Client: The target is a bacterial NTF2 fold immunity protein domain-containing protein: MEAVRIVMQDTPEKFQPLAEALVPPLVELLRQRNELEREICTRSLKLREEQAAAGISPHQSTPAEESLWEEYRRRYLELVAPRCTEKPLRWGAARSFGKPAKYDYLFGAPEPTVYFTMKSAKKALVSTENPISYSYRYRFILRPFGDEWKIDGAECAFGGQEAWGVEHTI

The starting design is an 82-residue minibinder: MKKFKNLAEIEEETSYSEAEFKAMSTEEAKKELEKVFKLYMQLKDAMVPNSGDAEYMKKAEKILRLIQYNIDQLKEILEERA

How does it sit?

Consultant: Its helix 3 runs from the target's Y134 and F158 to W91 and H168, while helix 4 follows the target loop from R95 to P100. Every structure and binding effect here is computed, not measured. Each mutant is built on and compared with the baseline, the best design so far.

Client: What do the binder mutations K30E and D45G do to binding?

Consultant: They are predicted to weaken it greatly and are dropped. In the baseline, K30 rests on target Y134 and D45 hydrogen-bonds to target H168. The mutant cannot be placed reliably. Glycine may forfeit that bond and loosen helix 3, but neither mutation is isolated.

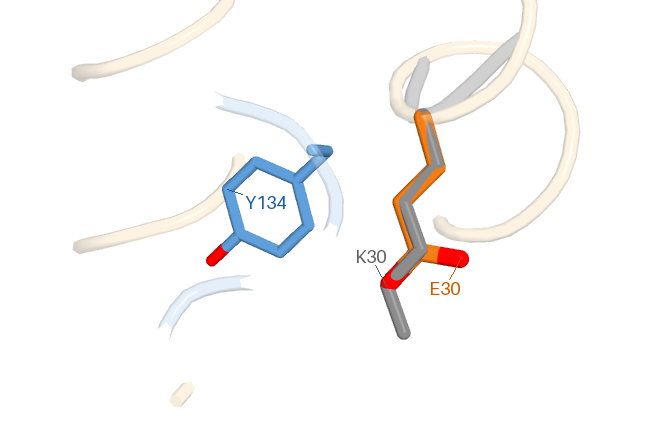
K30E is overlaid on the earlier pose beside target Y134, with the old side chain gray, the new orange and the target blue. Here and below, any dashes link polar atoms that lie close in one sampled model; the text goes by what most predictions agree on, which may be fewer bonds.

Client: Does K75M raise, lower or preserve binding?

Consultant: It raises predicted binding and joins the baseline. On helix 4, methionine keeps lysine's contact with target P100 and also reaches Y134. A flexible, uncharged chain probably suits those rings better.

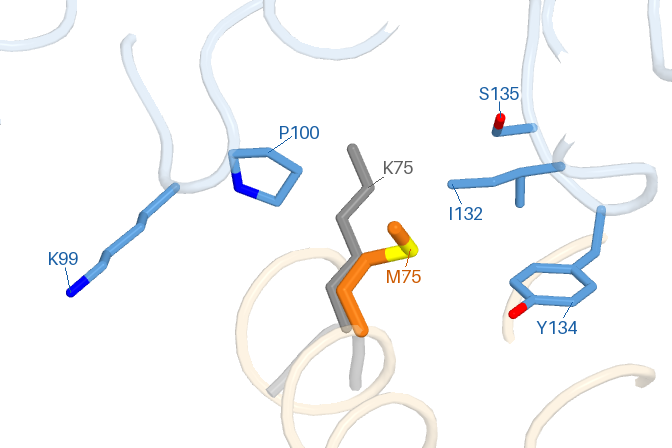
K75M is shown with target P100, Y134 and their neighbors.

Client: Following F37R and K44E, how does the binder compare with the baseline?

Consultant: It is expected to bind better, so both are kept. R37 retains phenylalanine's packing against target S135, Y136 and F158, adding hydrogen bonds to S135 and the Y134 backbone. Position 44 gives up a salt bridge with target E167, escapes the like charge of K102 and lies against H168. Either mutation could be responsible.

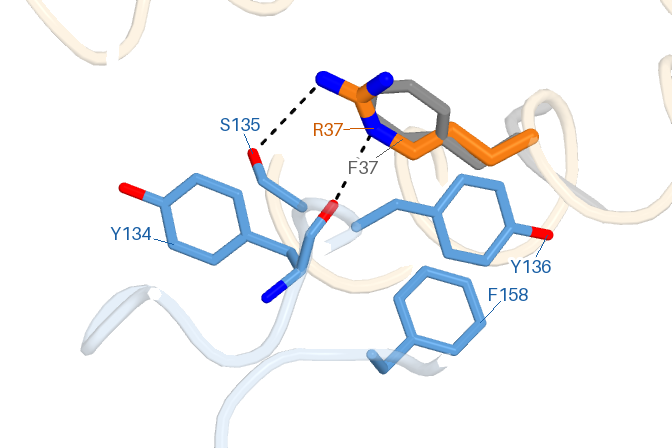
F37R is shown among target Y134, S135, Y136 and F158.

Client: What do L33V and K38I do?

Consultant: They strengthen modelled binding and carry forward. These helix 3 positions keep their target partners, Y134 for 33 and F158 for 38, so the contacts alone don't explain the gain. Isoleucine may offer the aromatic ring a better nonpolar surface.

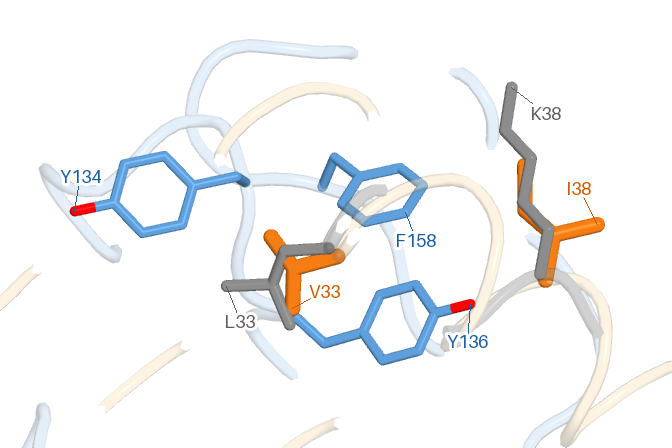
K38I and L33V appear beside target Y134, Y136 and F158.

Client: Does M47N raise, lower or preserve binding?

Consultant: It lowers predicted binding, so M47 stays. Asparagine still touches target W91, but binder M41 loses target Y136 and C156. A short polar amide probably covers tryptophan less well than methionine does.

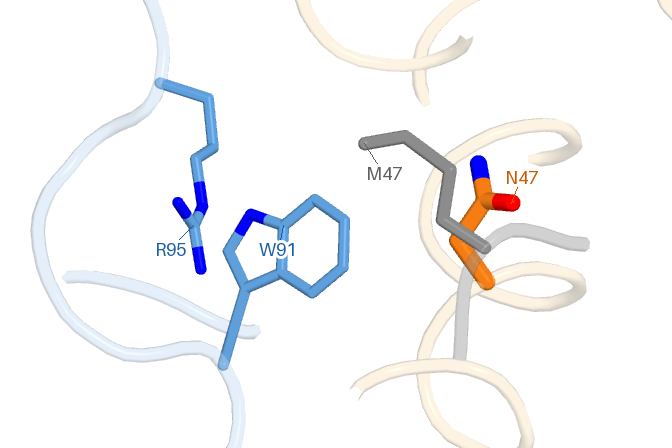
M47N is shown near target W91 and R95.

Client: With M47R instead, how does the binder compare?

Consultant: It is expected to bind worse than the baseline, which stands. Arginine leaves target W91 for the similarly charged R95, whose salt bridge switches from binder E61 to E44. Both replacements suggest that position 47 prefers a nonpolar chain.

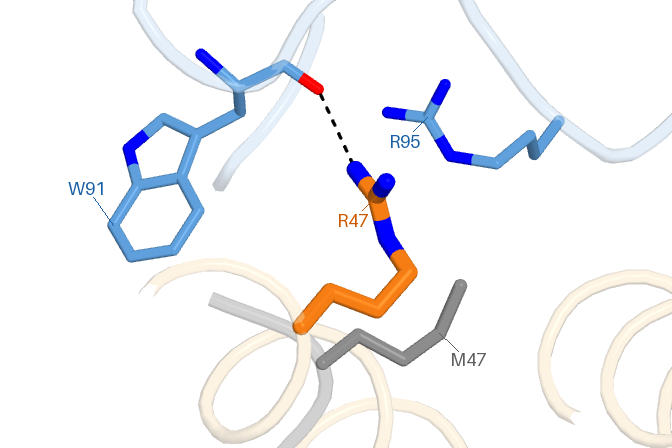
M47R is shown near target W91 and R95.

Client: What do E34K and S51L do to binding?

Consultant: They are predicted to strengthen it, and both enter the baseline. K34 lies against target Y134 and F158, as glutamate does. In the binder's loop, serine has no steady partner, whereas leucine reaches target W91, plausibly burying more of its ring. Binder M57 and R65 also gain contacts with target R95. The mutations' shares cannot be separated.

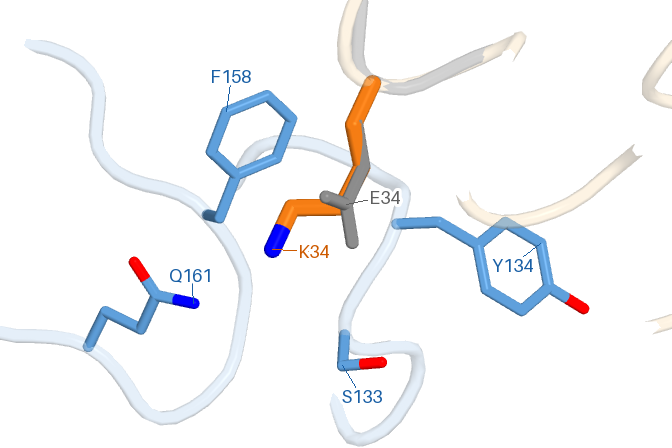
E34K appears with target S133, Y134, F158 and Q161.

Client: Do K34E and R37Y raise, lower or preserve binding?

Consultant: They lower computed binding and are discarded. E34 loses target Y134. Y37 keeps the packing and the hydrogen bond to target S135, but lacks arginine's backbone-mediated bonds with Y134 and Y136, which may account for the decline. Binder R65 also loses its bond to the backbone of target R95.

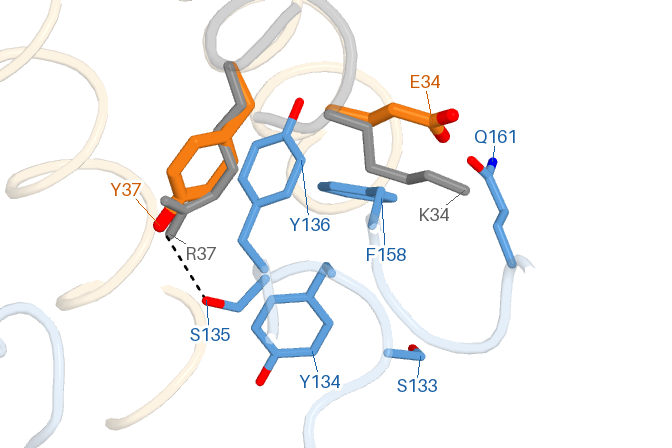
R37Y and K34E appear with target Y134, S135, Y136 and F158.

Client: Following E27A and D72N, how does the binder compare?

Consultant: It is predicted to bind comparably, leaving the baseline unchanged. Position 27 has no lasting target contact either way. N72, like aspartate, nestles against target G98 and K99 and hydrogen-bonds to the K99 backbone, so a negative charge seems unnecessary there.

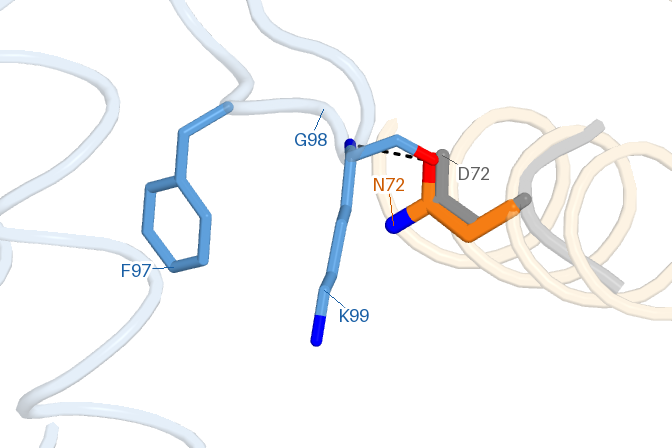
D72N is shown beside target F97, G98 and K99.

Client: What does Y69E do to binding?

Consultant: Nothing notable; modelled binding holds steady, and Y69 stays. The tyrosine has no stable target partner and glutamate only grazes target R48, suggesting that this helix 4 position is peripheral.

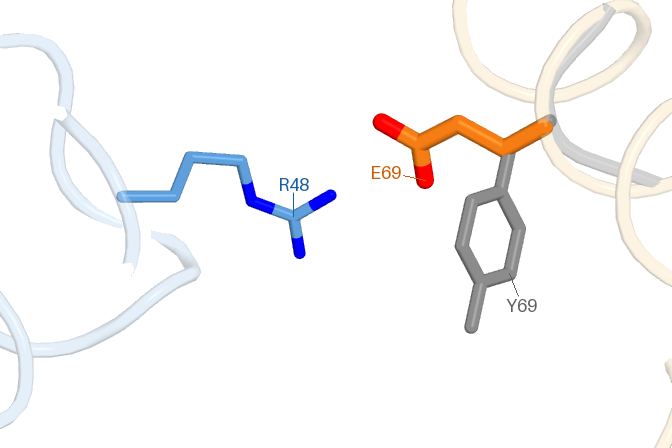
Y69E is shown with target R48.

Client: Do Y40K and M41F raise, lower or preserve binding?

Consultant: They preserve predicted binding and are not adopted. Lysine takes over tyrosine's hydrogen bond to target S96. F41 keeps target C156 while trading Y136 for G165. Each seems to fill much the same role as the residue it replaces.

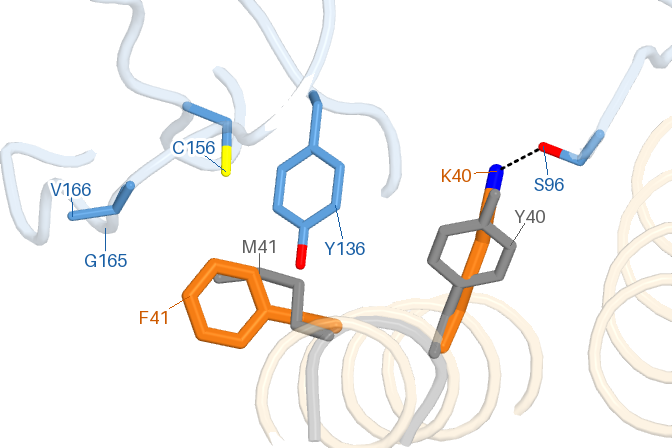
M41F and Y40K appear with target S96, Y136, C156 and G165.

Client: After K34E and D72S, how does the binder compare?

Consultant: Its expected binding is comparable, so the baseline stands. E34 touches target Y134 and F158, and serine keeps the bond to target K99's backbone despite packing less. Unless these effects cancel, the charge at 34 matters little. That hints, without proof, that S51L and R37Y matter more in their respective pairs.

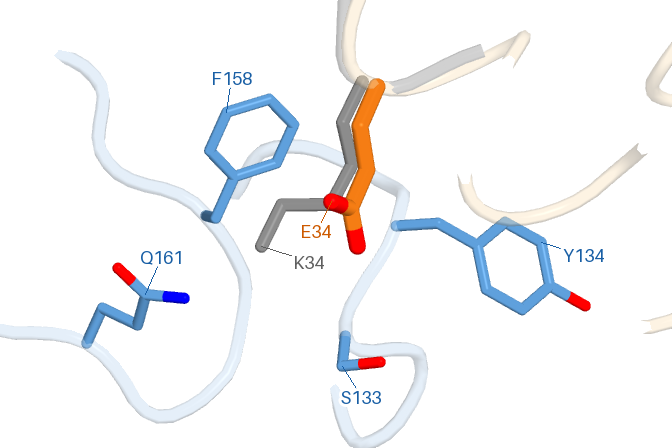
K34E appears with target S133, Y134, F158 and Q161.

Client: What do E44K and L64Q do to binding?

Consultant: They weaken it in the prediction and are left out. K44 keeps target W91 and H168 and turns a like-charge pairing with E167 into a salt bridge, which looks favorable. Q64, like leucine, only brushes target R95, and now W91 too. Binder R65 loses its bond to target R95, but the contacts don't clearly explain the result.

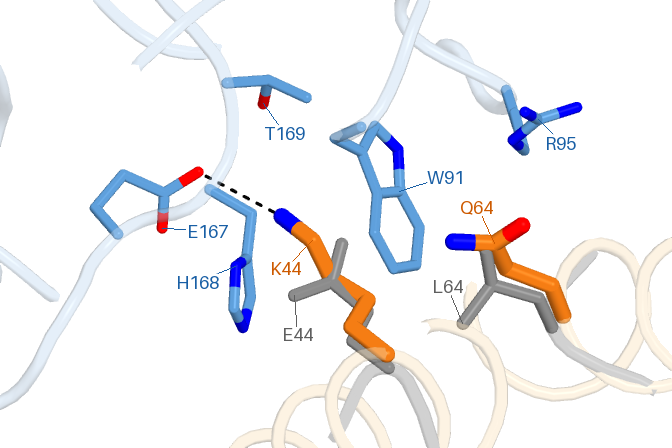
E44K and L64Q are shown with target W91, R95, E167 and H168.

Client: Does L64D raise, lower or preserve binding?

Consultant: It lowers predicted binding sharply, so L64 remains. Aspartate turns a glancing contact with target R95 into a salt bridge, yet binder R37 loses its bond to target S135, and binder Y40 and M57 lose packing against target S96 and R95. A short charged group may be costly to shield from water here, unsettling the wider interface. The mutant containing L64Q also fits a preference for nonpolar chains.

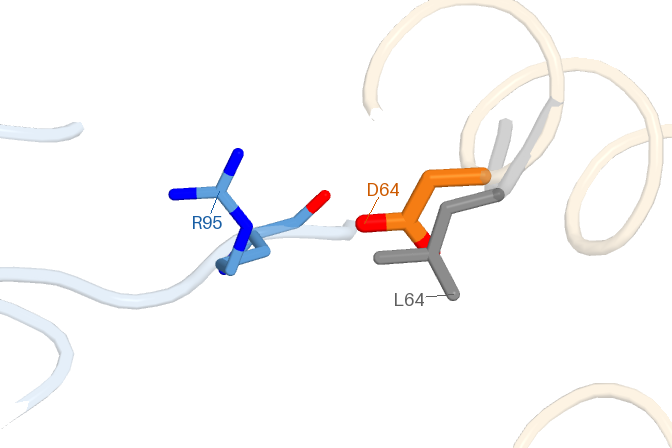
L64D is shown beside target R95.

Client: Following D72K and E79D, how does the binder compare?

Consultant: It is expected to bind far worse, and neither is kept. K72 scarcely reaches target K99, losing the backbone bond and the G98 contact, while binder R37, M57 and R65 also lose interactions. Position 79 has no steady contact either way, so the likelier cause is a long, positive chain unable to accept a hydrogen bond, though D72K is not isolated.

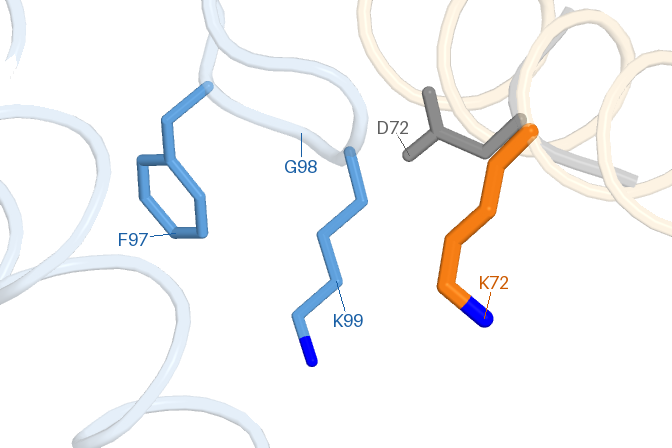
D72K is shown beside target F97, G98 and K99.

Client: Which design is best overall?

Consultant: The one carrying L33V, E34K, F37R, K38I, K44E, S51L and K75M. It has a confidently modelled interface and is predicted to bind far better than the start: MKKFKNLAEIEEETSYSEAEFKAMSTEEAKKEVKKVRILYMQLEDAMVPNLGDAEYMKKAEKILRLIQYNIDQLMEILEERA

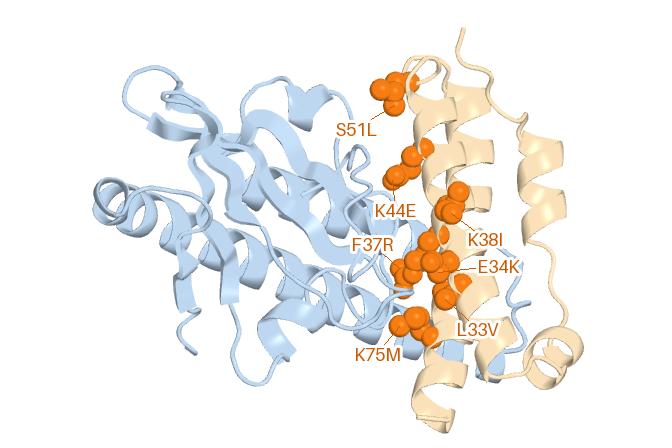
The final complex shows the target in pale blue and the binder in pale orange, with side chains that differ from the start as orange spheres.

Client: What does this target want from a binder?

Consultant: The predictions favor nonpolar cover for its rings: binder V33, M75 and L78 on target Y134, binder I38 on target F158, and binder M47, V48 and L51 on target W91. They also favor hydrogen bonds along its loops, from an arginine at 37 to target Y134 and S135, and from a small polar side chain at 72 (aspartate, asparagine or serine) to target K99's backbone. Binder Y40 and Q68 bond to target S96, and binder D45 to target H168.

Binder positions 27, 34, 40, 41 and 69 appear tolerant of the replacements tried. The predictions argue against polar or charged residues at 47, aspartate at 64, K30E together with D45G, and probably lysine at 72. A new salt bridge is no guarantee of better predicted binding, especially when packing and hydrogen bonds elsewhere give way.